Nanobody design against a Corynebacterium META domain-containing protein

This site on a META domain-containing protein from Corynebacterium mixes two kinds of chemistry. Its strands expose nonpolar side chains, while the surrounding loops and helices present acidic groups and open backbone. A binder has to cover the first without stripping water from polar groups it cannot pair.

Target sequence: MGAQLPGVPAMTVCRTGFLCCTVAFTTALAGCSAAQPEVINSTWQITNVYTNPETPSGLPDSVAGTATMVFGDSTVAGFTGCAPFQGRVSFTKDGAAVKPSEANHVEFHDMEIHEADCTGKERFFHDALADMLHGGFSMSRDGEDLILTTDGEDVDRPGIRLVD

Starting nanobody (VHH): EVQLVESGGGLVQAGGSLRLSCAASGSIFPIIFMGWYRQAPGKQRVVVASIFSNGRKVYSNSVKGRFTISRDNAKNTVYLQMNSLKPEDTAVYYCWLFLSPDSFYWGQGTQVTVSS

In silico complex, binder last:
């Protein structure tokens, strides 16, 4: 969307038999959204792990701002709120390997989640995430957020919300 | 390349203190997190403490209140102040550094031995 700034003062009057400038004052509001964060080169915060629609999904306050996921072209790493993890990913679209920016599907494999001795709600979130970080996910956006939804036929499939 | 150098380990009696340091050198851009884990003989590595670029700190339950992680961003160094040490804290302590999914770095470790 190319909008002219208000107050372009030189846009001007055509005069008879002289310099005639076509002045277009465009006041259209662009419907363009802000550029979405790219899948790679973003440090994603993991804010929700959806295992069951009836179960609370949010990151506990005690570890807020620490659960993270970062993608490379074929790698992934981050922190569960309790422990680091690392592994590999494959980005595809309609079954064909593509670069992350074009992908609608990501597969997690060769995942290593490190051992930690956290307990309580933090342990529950960590375990849910660790159990989920395997296999394939559909990739979609909710605004700027990246939503990973497990493969399958169920309506309310498990998933992960990532926020930049 | 990035190198990590741990120091500050040693032998100490129960109730004593040690301070571990881990200095990162080489080509470094913003660090996502740094931390410490430990491994006792015959056991799995266990995360001990982590510190994030936003200043948040996470501790394992076994060390909360006794250990303090901190960092010096100008020196790319992370510290672990270990107080009220117990024999069960005996392990090799490793630091790690996470820059990107392809750039994990691990130190060679420093031995901490706590005698009763």
């Amino acid at each position: 969307m190319g909008a002219q700034l208000p107050g372009v003062p030189a846009m001007t009057v055509c005069r008879t038999g002289f310099l005639c400038c076509t002045v277009a004052f465009t006041t259209a509001l662009a419907g363009c959204s802000a550029a979405q964060p790219e899948v790679i080169n973003s440090t994603w915060q993991i804010t929700n792990v959806y295992t069951n629609p009836e179960t609370p999904s949010g990151l506990p306050d005690s570890v807020a701002g620490t659960a993270t996921m970062v993608f490379g072209d074929s790698t992934v790493a981050g922190f569960t709120g309790c422990a680091p993890f690392q592994g590999r990913v494959s980005f595809t679209k309609d079954g064909a390997a593509v670069k992350p920016s074009e992908a609608n599907h990501v597969e997690f494999h060769d995942m290593e989640i490190h051992e930690a001795d956290c307990t309580g709600k933090e342990r529950f979130f960590h375990d849910a995430l660790a159990d989920m970080l395997h296999g394939g996910f559909s990739m979609s956006r909710d605004g700027e957020d990246l939503i990973l939804t497990t493969d399958g036929e169920d309506v309310d499939r498990p998933g992960i919300r990532l926020v930049d | 390349e990035v190198q990590l150098v741990e120091s500050g380990g040693g032998l100490v009696q129960a109730g004593g203190s040690l301070r571990l340091s881990c200095a990162a050198s080489g080509s470094i851009f913003p660090i996502i997190f740094m931390g410490w884990y430990r491994q006792a003989p015959g056991k799995q590595r266990v995360v001990v403490a982590s510190i994030f670029s936003n200043g948040r700190k996470v501790y394992s339950n076994s060390v909360k209140g006794r250990f303090t992680i901190s960092r010096d961003n100008a020196k790319n160094t992370v510290y672990l102040q270990m107080n009220s040490l117990k024999p069960e804290d005996t392990a090799v302590y490793y630091c790690w550094l996470f820059l990107s999914p392809d750039s994990f770095y691990w130190g060679q470790g420093t031995q901490v031995t706590v005698s009763s």

The structures and all effects on binding described here come from computational prediction, not experiment. Residues are numbered sequentially along each chain, without an antibody scheme. Each step changes the binder and is compared with the incumbent, the best design so far.

Step 1. With F33I, computed binding goes down sharply. The F33 ring in CDR1 rests on target G78, F79 and P84, whereas the isoleucine variant cannot be placed reliably on the target. Hydrophobicity alone is probably not enough here, and the starting design remains the incumbent.

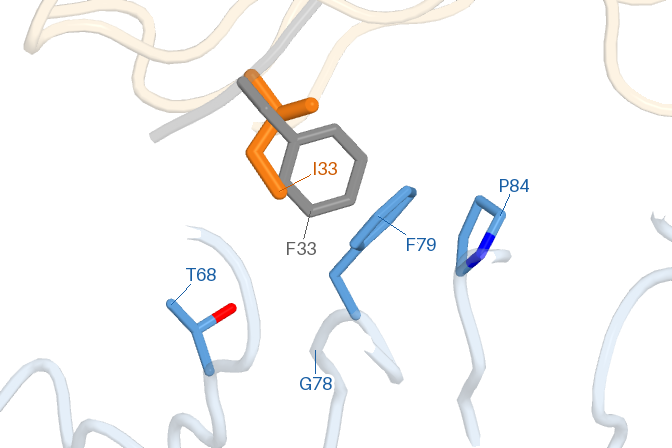
F33I laid onto the earlier pose near target G78, F79 and P84, with the old side chain gray, the new one orange and target residues blue. Here and below, any dashes link polar atoms that lie close in one sampled model; only those that persist from model to model count as bonds in the text.

Step 2. R56I increases predicted affinity. The CDR2 arginine hydrogen bonds to the backbone of target S62 and A64 and lies against T66; isoleucine keeps only the T66 contact. Those bonds may not repay the cost of desolvating and ordering a long, charged side chain. R56I is carried forward.

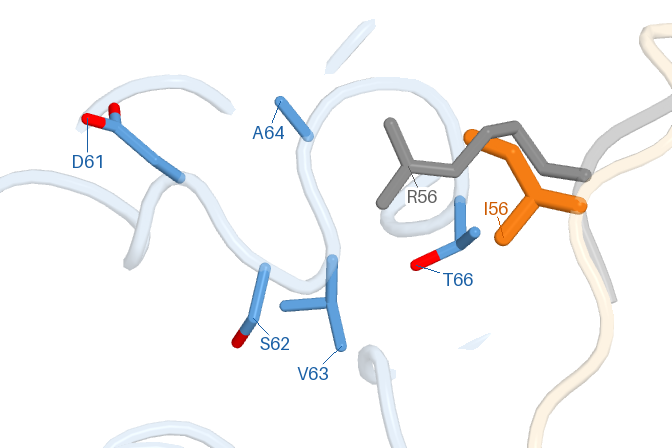
R56I beside target S62, A64 and T66.

Step 3. F98Q is predicted to destabilize the complex strongly. In CDR3, phenylalanine covers target V70 and A77, while glutamine reaches only A77. Binder I32 picks up V70, but apparently does not make up for the ring in this design. The change is dropped.

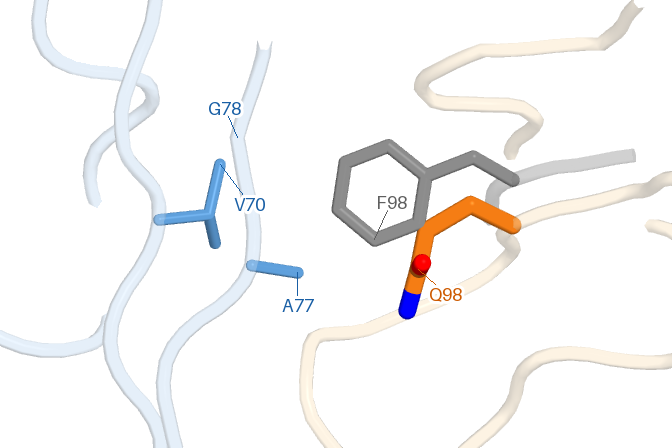
F98Q with target V70, A77 and G78.

Step 4. Predicted affinity decreases with D102E. Either acid at this CDR3 position touches and hydrogen bonds to target T75. The losses lie elsewhere: framework Y37 and W106 leave target H114, and binder S62 loses a backbone hydrogen bond to target D117. The longer side chain may nudge the binder out of register. The incumbent stays.

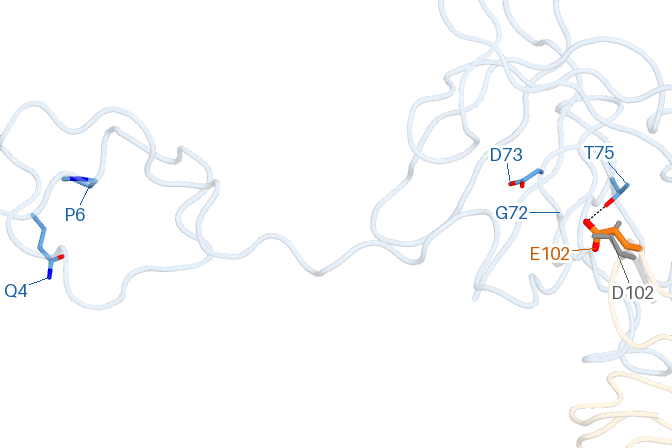
D102E near target G72, D73 and T75.

Step 5. F52L+D102E is predicted to stabilize the complex. Leucine in CDR2 keeps phenylalanine's contacts with target T66 and F79, while E102 only grazes target T75 and R88. The binder shifts: its S53 gains a hydrogen bond to target T43, although its S50 and I56 lose contact with target F79 and T66, respectively. Since D102E alone is unfavorable, the comparison points to F52L, perhaps because a smaller side chain permits the new seating. Both changes are kept.

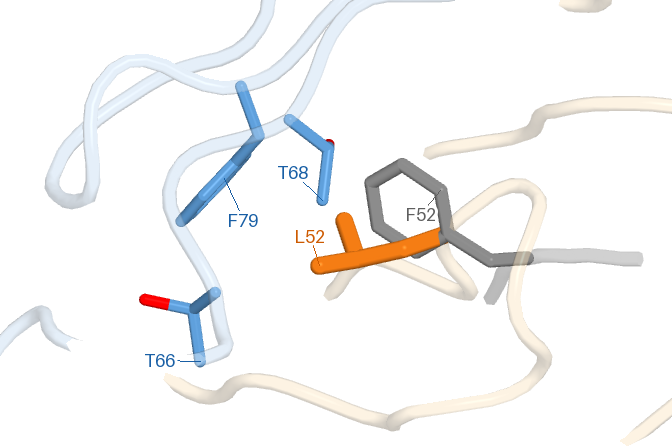
F52L by target T66, T68 and F79, with the old binder laid onto the new pose.

Step 6. Computed binding goes down steeply for V58K+F98Q. V58 in CDR2 touches target T66 and F79. Lysine keeps F79, hydrogen bonds to the backbone of target S62 and G81, and forms a salt bridge with target E122. Meanwhile, Q98 gives up target V70 and T75, and binder S53 and W96 lose hydrogen bonds. As in step 3, the missing ring may be the cost, though the two changes are not separated here. Neither is retained.

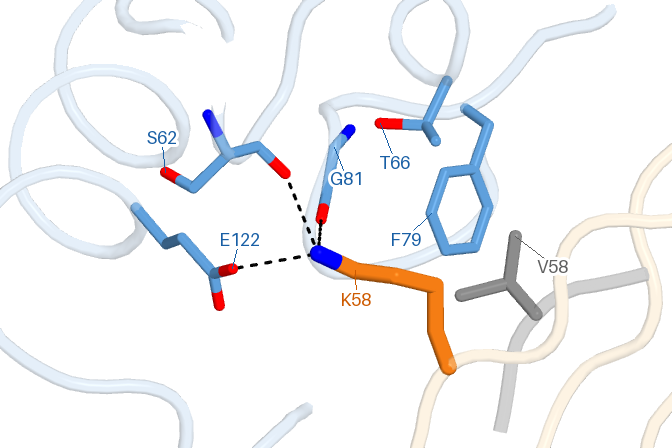
V58K among target S62, F79, G81 and E122.

Step 7. For F29A+V58K+F98Q, computed binding goes up. K58 makes the same polar bonds as in step 6 and lies along both target T66 and F79. Q98 still touches only target A77, while binder I32 and P101 take up target V70. F29A is the sole difference from step 6, so it accounts for the reversal. Yet neither F29 nor A29 in CDR1 holds a steady target contact, and an indirect effect on loop shape is only a guess. The triple variant becomes the incumbent.

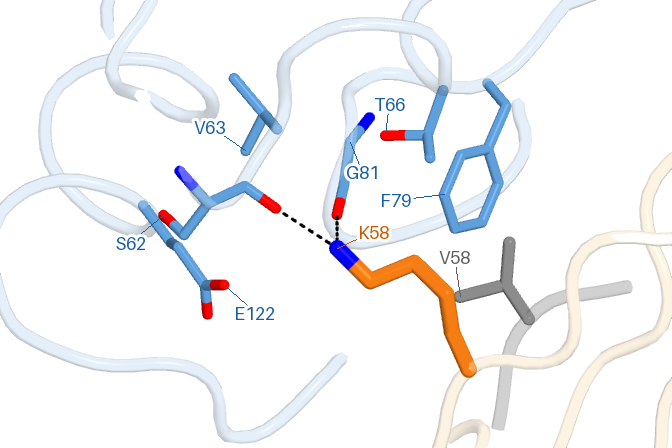
V58K with target S62, T66, F79, G81 and E122.

Step 8. L52F+I56K+F104S brings a large decrease in predicted affinity. F52 keeps target T66 and F79, and K56 adds a hydrogen bond to the backbone of target A64. However, binder K58 loses both its backbone partners, and serine in CDR3 abandons the contact F104 makes with target Q86. No single change can be blamed, and the incumbent stands.

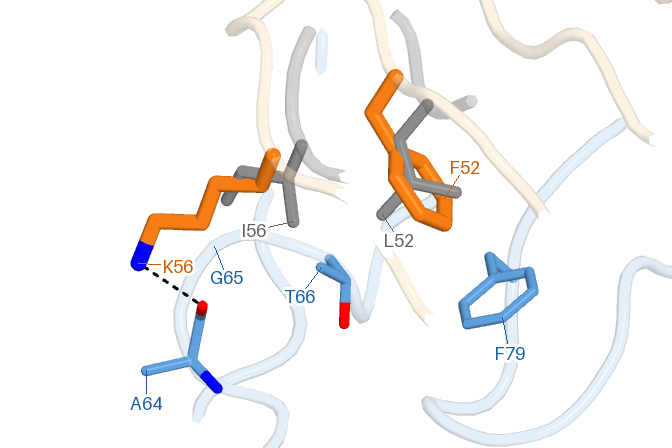
I56K and L52F near target A64, G65, T66 and F79.

Step 9. L52I leaves predicted affinity essentially unchanged. Both isomers sit against target T66 and F79, and only framework V47's contact with target A83 is lost. The position seems to accept either branching pattern. Leucine stays.

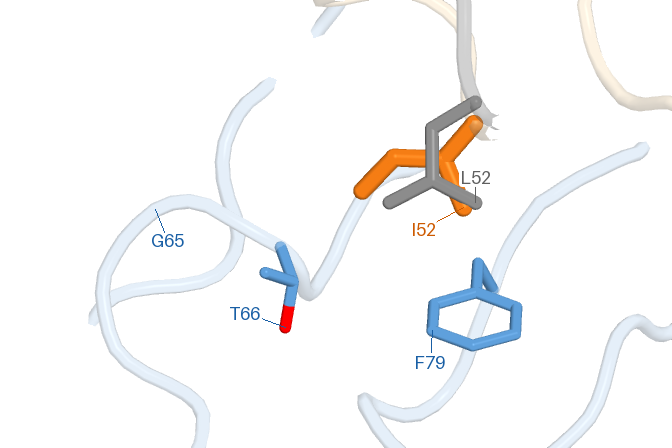
L52I beside target G65, T66 and F79.

Step 10. The pair L52F+N54S is predicted to destabilize the complex greatly. F52 again touches target T66 and F79, but the shorter serine in CDR2 loses N54's hydrogen bond to the backbone of target G65. Binder K58 also lets go of target F79 and G81. Its bonding suffers in both variants that restore F52, which suggests crowding without isolating the cause. The pair is discarded.

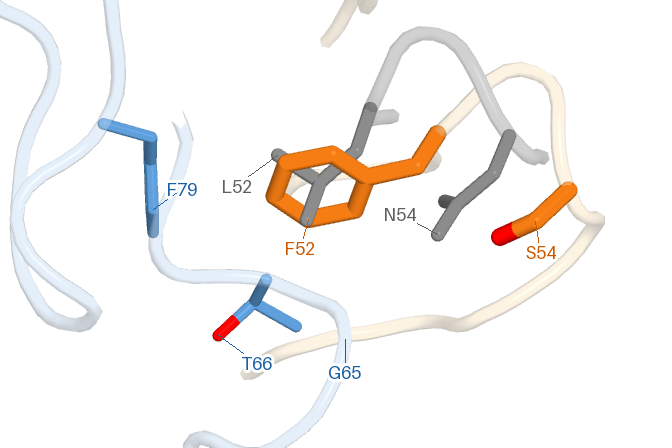
L52F and N54S with target G65, T66 and F79.

Step 11. F33S makes computed binding go down. The ring covers target F79 and P84, whereas serine only brushes P84. Binder S50 moves onto F79 as K58 leaves it. Together with step 1, this suggests that the patch prefers a broad aromatic face, and F33 stays.

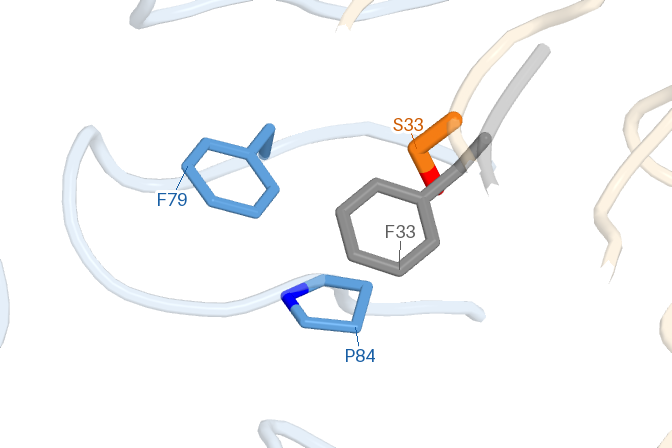
F33S next to target F79 and P84.

Step 12. Predicted affinity decreases drastically with F33V+I56V+W96R. The incumbent's F33 and CDR3 residue W96 both touch target P84, with W96 also on target H114 and I56 on target T66. The variant has no dependable pose. Removing two rings from one patch is a plausible cause, but the individual effects are unknown. All three changes are dropped.

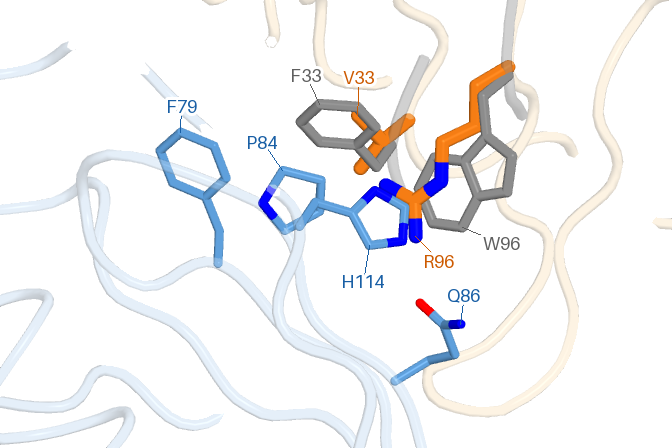
W96R and F33V laid onto the earlier pose near target F79, P84, Q86 and H114.

Step 13. L52K is predicted to destabilize the complex severely. Lysine still lies against target T66 and F79, but binder K58 loses its hydrogen bond to the backbone of target S62. Unlike leucine or isoleucine, it brings a charge to a largely nonpolar spot close to another lysine, which is probably costly. L52 is kept.

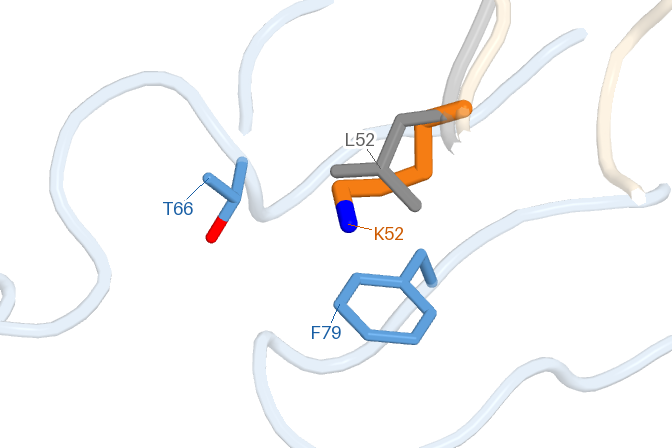
L52K against target T66 and F79.

Step 14. With P101T, predicted affinity decreases markedly. The CDR3 proline nestles against target V70, F71, G72 and T75, and its backbone hydrogen bonds to T75. Threonine retains only a faint contact with V70, likely because it lacks the ring's fit and rigidity. The incumbent holds.

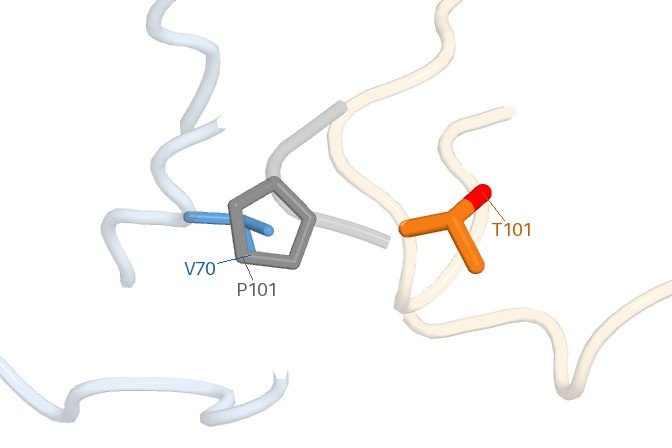
P101T near target V70, with the old binder laid onto the new pose.

Step 15. P101G sends computed binding far down. Glycine preserves the backbone hydrogen bond to target T75 but loses all of proline's packing, so that bond alone appears insufficient. Proline stays.

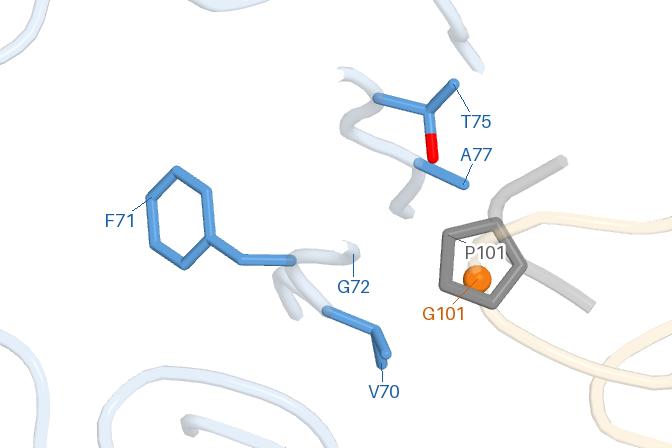
P101G with target V70, F71, G72 and T75.

The best design overall comes from step 7 and carries F29A+F52L+R56I+V58K+F98Q+D102E. Its interface is confidently modelled, and its predicted affinity is far above that of the start.

Final sequence: EVQLVESGGGLVQAGGSLRLSCAASGSIAPIIFMGWYRQAPGKQRVVVASILSNGIKKYSNSVKGRFTISRDNAKNTVYLQMNSLKPEDTAVYYCWLQLSPESFYWGQGTQVTVSS

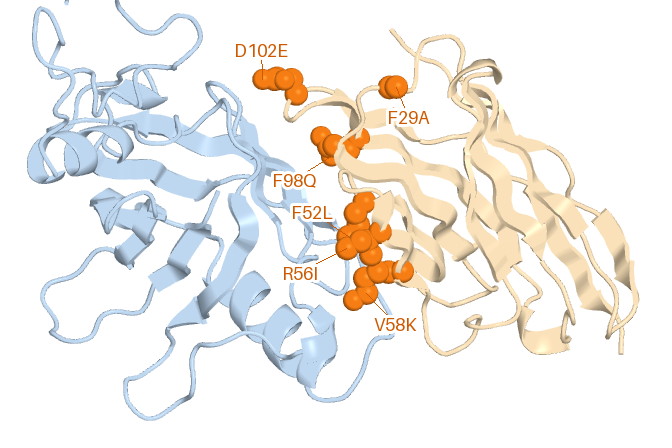
The final complex, with the target pale blue, the binder pale orange and side chains that differ from the start as orange spheres.

For this target, the predictions favor an aromatic ring at binder position 33 over target F79 and P84, and proline at 101 against the target's V70 to T75 stretch. Around target T66, they favor aliphatic side chains: leucine or isoleucine at binder 52 and isoleucine at 56. Lysine at binder 58 can reach target E122 and nearby backbone, but K58 and Q98 are favored only together with A29, and E102 only once L52 is present. Binder N54, W96 and F104 are prudent to keep, although they are never changed alone. The predictions argue against removing the rings at 33 or 101, placing lysine at 52, or assuming that extra hydrogen bonds make a better design.